Student: The target is integration host factor subunit beta from Verrucomicrobiota.

Target sequence: MSTITKKELIAELSDTTGIKHADVTLMLEAFMELAVMHLAAGNEITLRTFGTFDLRVAKGKIGRNPKQPNSEVMIPDRCVVRFKPSKELKSRVASVPVHHVHGLNGKGEHPLNGNGRHLES

Starting binder: DNSSSSSSEEDMKEMIRLFALMGQAAIEAVKNGESKEELKRKLREIMEKSKSPEIAEDGFGFGVELFDLLKKKQ

Backbone model:
């Protein structure tokens, strides 16, 4: 498994579309800036055949200050970004053999999967 | 759904083509000092040749927003 960079994506997009690198870079960077602006405004972004970016609420909780145990601290609900894959994306990913990912992902990278989360718990 | 699978791939290719065309038009309009109204005219021509009105509308919006963003950065 490798990490695909923005530079590599730009090169592939330039080759596919015939648009020069500089213009592809501008479009990609502008898209990211626009996505941030729209999500921060509470809008969702639907990209047909790819997925939807939107906001969901991460539930708040009540904690206590250890120095003042009778004092409750409210951690408010907060918005987080969520990505909902399309059916097409899910279908293409479902064809990937799981042993392909287990052999590469579980040993060679940051432990983001259940093993890594298990260690933090 | 066989028809759904083929239609979905064509929609993705159409999305890539339309966003690329409309984005390129916006970039050129900024470089050439064209007005937003001149850009919209070009974008409508691209929409009229498209096979998917929904995707074409999304591409139109992207082109206009890209133009506004790039003009602001000048």
């Amino acid at each position: 498994m490798s990490t695909i960079t923005k530079k590599e994506l730009i090169a592939e997009l330039s080759d596919t579309t015939g648009i020069k690198h500089a213009d592809v870079t501008l479009m990609l960077e502008a898209f990211m800036e626009l996505a941030v602006m729209h999500l921060a405004a509470g809008n969702e972004i639907t990209l047909r055949t790819f997925g939807t970016f939107d906001l969901r609420v991460a539930k708040g909780k009540i904690g206590r200050n250890p120095k003042q145990p009778n004092s409750e601290v409210m951690i408010p609900d907060r918005c987080v970004v969520r990505f909902k894959p399309s059916k097409e994306l899910k279908s293409r990913v479902a064809s990937v053999p799981v042993h392909h990912v287990h052999g590469l992902n579980g040993k060679g990278e940051h432990p983001l999967n259940g093993n890594g989360r298990h260690l933090e718990s | 759904d066989n028809s759904s699978s083929s239609s979905s791939e064509e929609d993705m290719k159409e999305m890539i083509r339309l966003f690329a065309l409309m984005g390129q038009a916006a970039i050129e309009a900024v470089k050439n000092g064209e007005s937003k109204e001149e850009l919209k005219r070009k974008l409508r021509e691209i929409m009229e040749k498209s096979k998917s009105p929904e995707i074409a509308e999304d591409g139109f919006g992207f082109g206009v927003e890209l133009f506004d963003l790039l003009k602001k950065k000048q």

Tutor: All the structures and effects here are computed predictions, and none has been checked by experiment.

Student: What does K31I do in the binder's helix 1?

Tutor: It ranks worse than the starting design, which remains the parent. K31 forms a salt bridge with target D23, despite lying near the like-charged target K20. Isoleucine makes no lasting contact, and the lost charge pair probably outweighs new contacts around target R48 and T49.

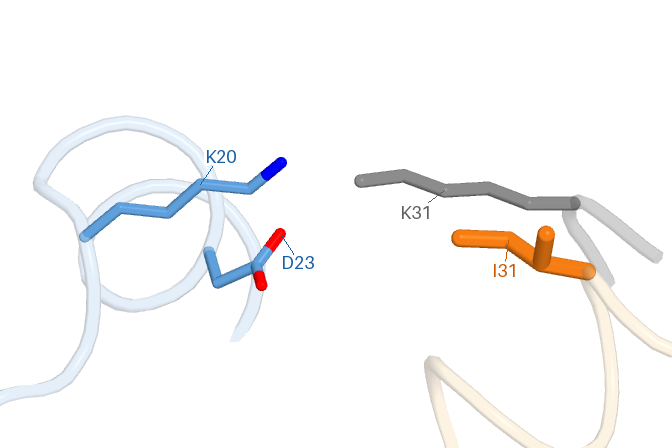
K31I near target K20 and D23, with the old side chain gray, the new one orange and target residues blue. Dashes in these pictures mark polar contacts in a single prediction; the discussion ignores those that don't recur across predictions.

Student: And E54K, in helix 3?

Tutor: The prediction is essentially unchanged, so the parent stays. The salt bridge to target R48 goes, but lysine rests against R48 and hydrogen-bonds to it through backbone, which may compensate.

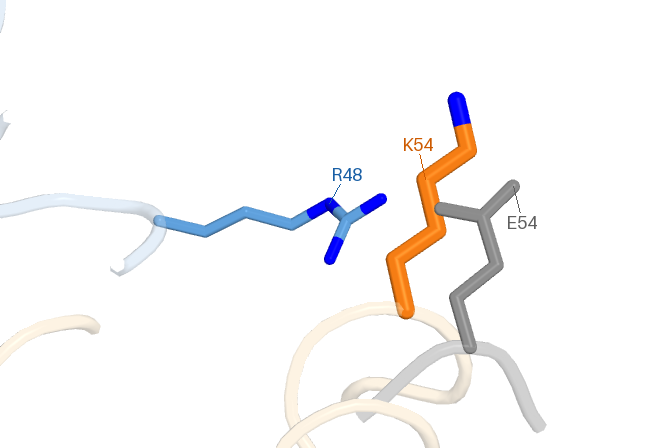
E54K beside target R48.

Student: What about F62L with K73H, both in helix 3?

Tutor: The predicted effect is negative. F62 lies against target M27, F31 and L34, whereas the smaller leucine reaches only F31. Histidine gives up K73's salt bridge and just grazes target E33. Either loss could be responsible.

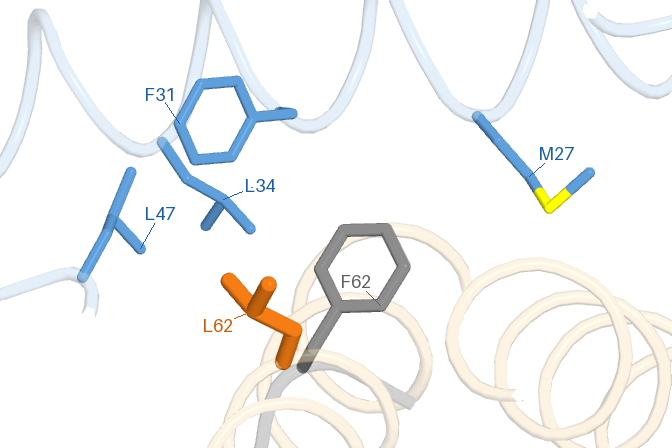
F62L with target M27, F31, L34 and L47.

Student: How does I27K fare, in helix 1?

Tutor: It ranks far worse. I27 nestles against target D23, L26 and M27, and with lysine there is no reliable model of the complex. Even with D23 nearby, a charge probably suits this largely greasy spot poorly.

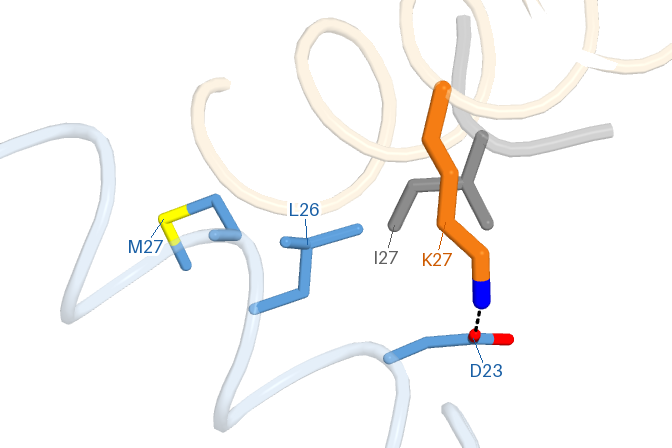
I27K with target D23, L26 and M27.

Student: What if the next step is E54Q?

Tutor: It comes out level with the parent and is not kept. Like lysine, glutamine trades the salt bridge for packing and a backbone hydrogen bond with target R48. A negative charge here seems dispensable.

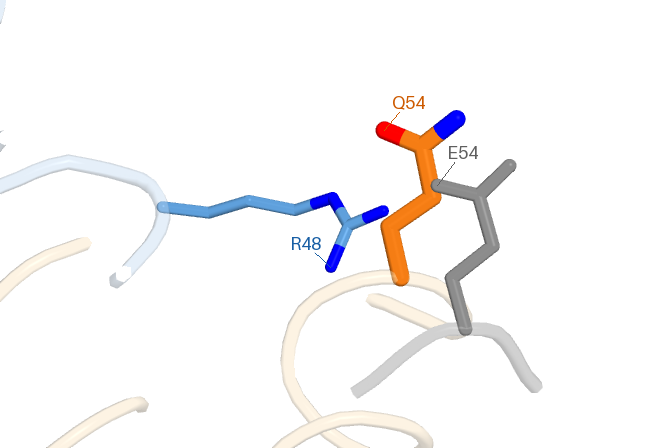
E54Q beside target R48.

Student: And K73R?

Tutor: The predicted effect is neutral, so K73 stays. Arginine preserves the positive charge and the salt bridge with target E33.

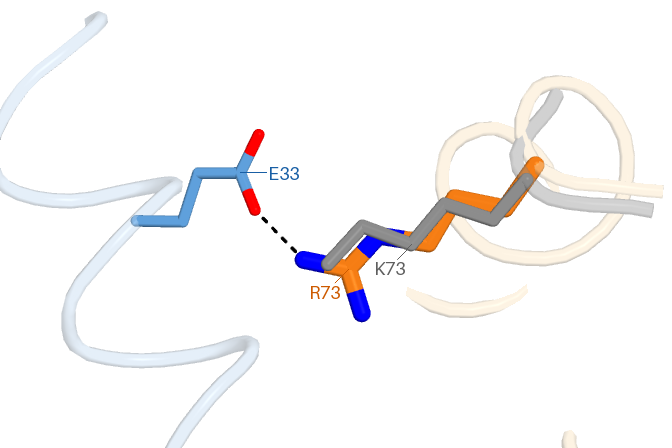
K73R beside target E33.

Student: What happens with Q24N in helix 1 and L69K in helix 3?

Tutor: The pair comes out behind in the prediction. Asparagine still touches target I19. Position 69 goes from packing on target A30 and E33 to packing on E33 and L34, and forms a salt bridge with E33 while binder K73 loses its own. The lysine may merely displace an existing charge pair, though neither mutation is isolated.

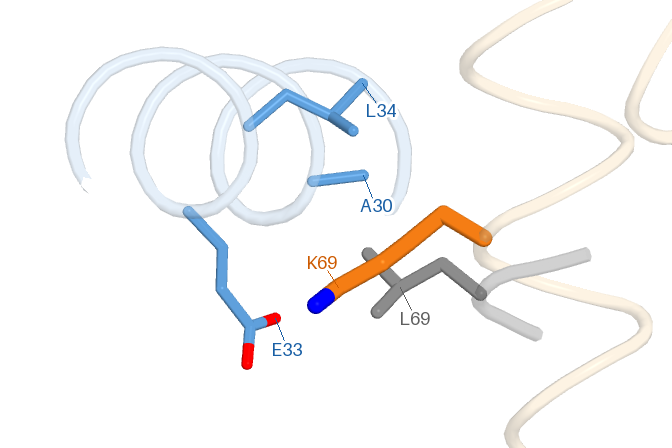
L69K with target A30, E33 and L34.

Student: And L69K combined with I27R?

Tutor: This is predicted to destabilize the complex greatly. No dependable binding arrangement emerges, so there are no new contacts to read. A positive charge replacing I27 recalls I27K, but L69K may contribute too.

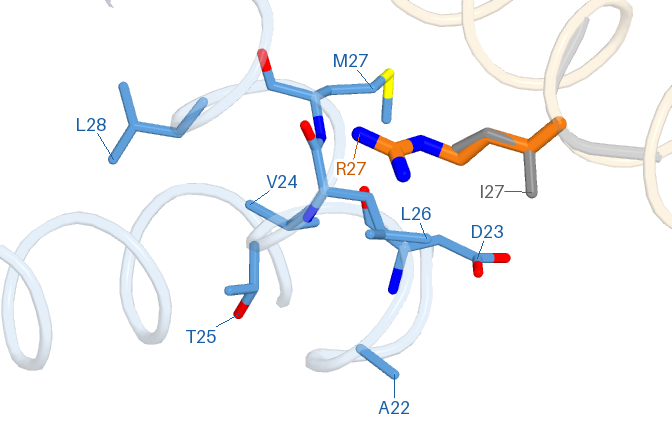
I27R, laid onto the parent's pose, with target A22, D23, V24, T25, L26, M27 and L28.

Student: What about F62M with E65S, both in helix 3?

Tutor: That design is expected to be a weaker binder. Methionine holds none of F62's contacts steadily. E65 lies against target L34 and H38 and hydrogen-bonds to H38, while the short serine only brushes L34. Both losses plausibly matter.

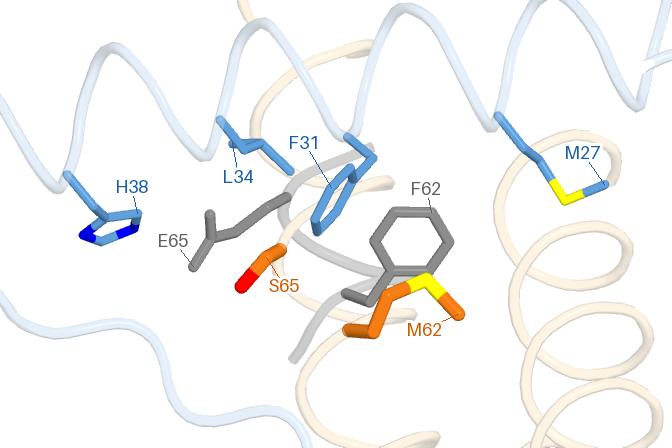
F62M and E65S with target M27, F31, L34 and H38.

Student: And M12V, in helix 1, with F62I?

Tutor: Together they rank worse. M12 only skims target T49 and R92, and valine still skims T49. Isoleucine at 62 scarcely reaches target L34 and leaves M27 and F31. Losing the broad aromatic ring is the likelier cause, though the pairing leaves that open.

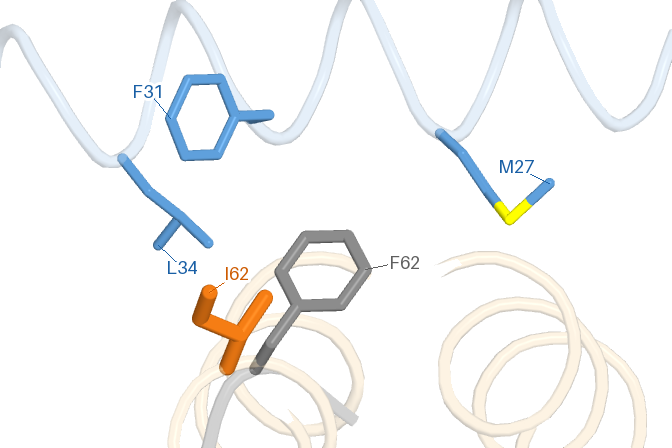
F62I with target M27, F31 and L34.

Student: How about M12I with E54K?

Tutor: The ranking hardly moves, and the starting design is still the parent. Isoleucine touches target T49 and R92 as lightly as methionine does, and K54 again makes a backbone hydrogen bond with target R48. Both positions appear tolerant.

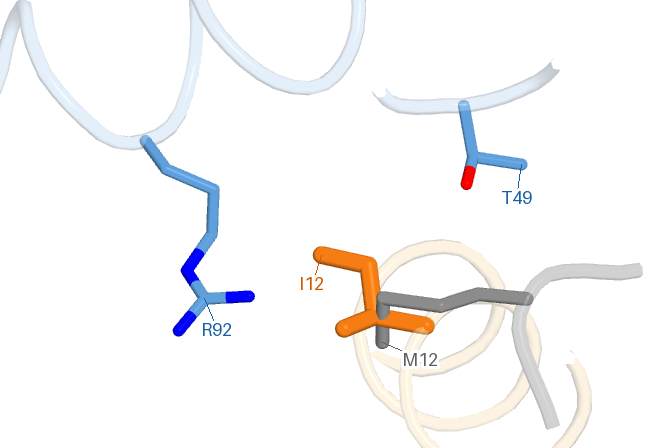
M12I with target T49 and R92.

Student: What do Q24H and K31R do in helix 1?

Tutor: They come out ahead in the prediction, and this design becomes the parent. Histidine keeps glutamine's contact with target I19 and adds packing and a hydrogen bond with target D23. Arginine retains the D23 salt bridge, still near target K20. The added contacts point toward H24, but this step cannot separate the two.

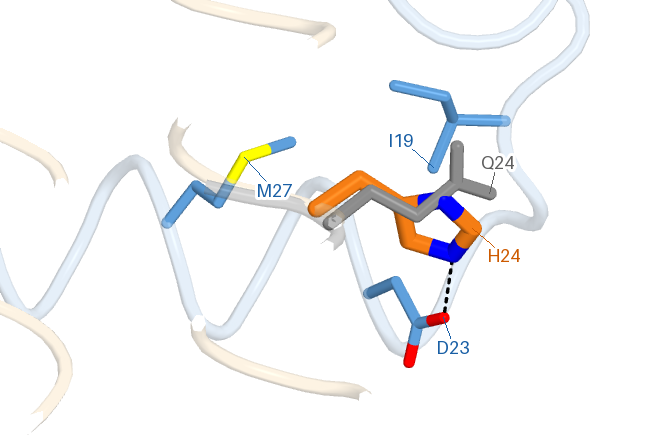
Q24H with target I19, D23 and M27.

Student: And A20M, on the same helix?

Tutor: It is predicted to stabilize the complex and is carried into the new parent. Alanine touches only target T17, whereas methionine reaches L13, T17, V24 and M27, apparently filling spare hydrophobic space. Binder M15, F19 and H24 also gain contacts with target T49, F31 and M27, respectively.

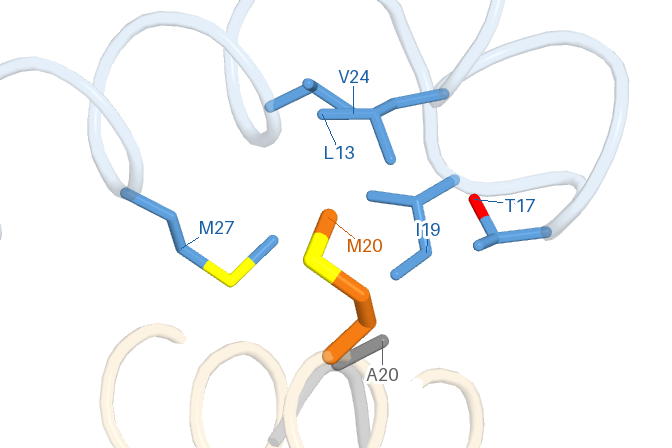
A20M with target L13, T17, I19, V24 and M27.

Student: What about D1N, in the binder's N-terminal loop?

Tutor: It ranks about the same and is not kept. Neither residue makes sustained contact with the target.

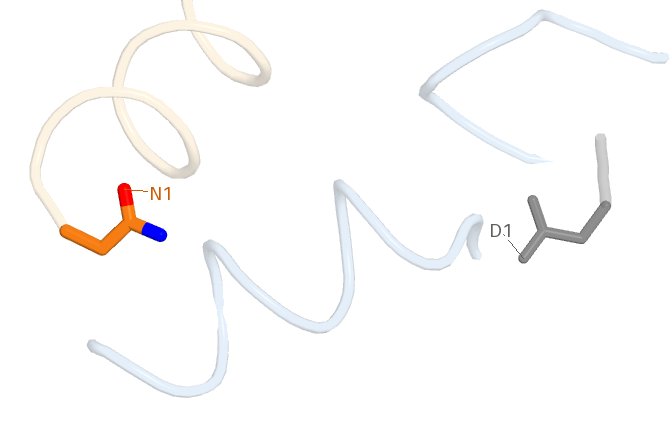
D1N, with the old binder laid onto the new pose and no target residue close enough to draw.

Student: And F19Y, in helix 1?

Tutor: The predicted effect is negative, so F19 stays. Phenylalanine sits against target F31, while tyrosine contacts target L47 instead. Binder M15 loses target T49, and at target R48, binder E57 loses a salt bridge and D58 a hydrogen bond to the backbone. The added hydroxyl may fit poorly in these nonpolar surroundings and shift the interface.

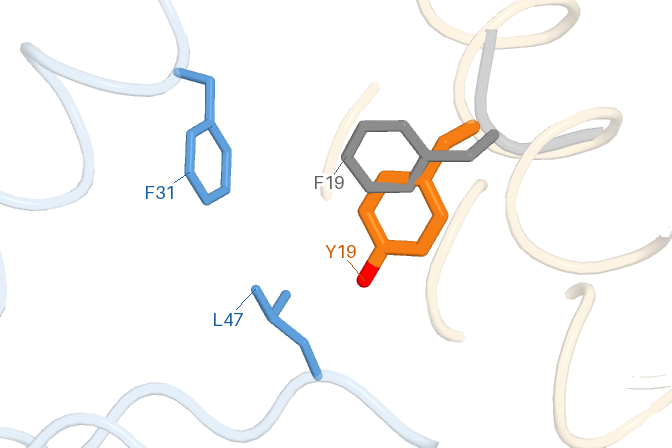
F19Y with target F31 and L47.

Student: What about M15L with I27W?

Tutor: The design falls far behind in the prediction and yields no trustworthy docked structure. In the parent, M15 rests on target R48 and T49, and I27 on target D23, L26 and M27. Tryptophan is hydrophobic but may be too bulky there, although M15L could share the blame.

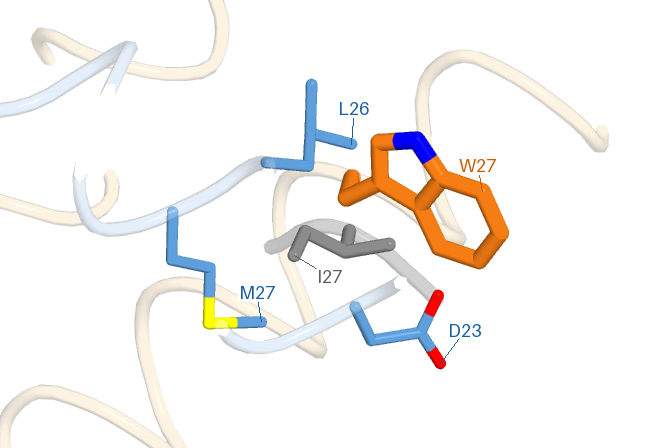
I27W with target D23, L26 and M27.

Student: Which design is best overall?

Tutor: The one carrying A20M, Q24H and K31R. It ranks far better than the start, and its interface is predicted with confidence.

Final binder: DNSSSSSSEEDMKEMIRLFMLMGHAAIEAVRNGESKEELKRKLREIMEKSKSPEIAEDGFGFGVELFDLLKKKQ

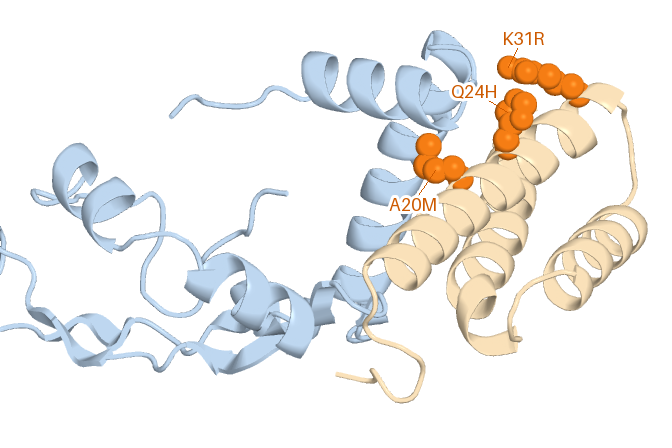
The whole final complex, with the target pale blue, the binder pale orange and side chains that differ from the start as orange spheres.

Student: So what does this target want from a binder?

Tutor: The predictions favor a closely fitted hydrophobic core from binder helices 1 and 3. That means isoleucine at 27 against target L26 and M27, methionine at 20 reaching toward target L13 and V24, and phenylalanines at 19 and 62 against target F31. Binder L69 and L70 extend the packing along that target helix.

Around the core, they favor complementary polar groups: histidine at 24 and a positive residue at 31 for target D23, glutamate at 65 for target H38, and lysine or arginine at 73 for target E33. Binder M15, E57 and D58 engage target R48, while positions 1, 12 and 54 seem to offer latitude.

They argue most strongly against lysine at 27, and also against isoleucine at 31 and tyrosine at 19. Arginine or tryptophan at 27, nonaromatic replacements at 62 and lysine at 69 look unfavorable too, though those appear only alongside other mutations.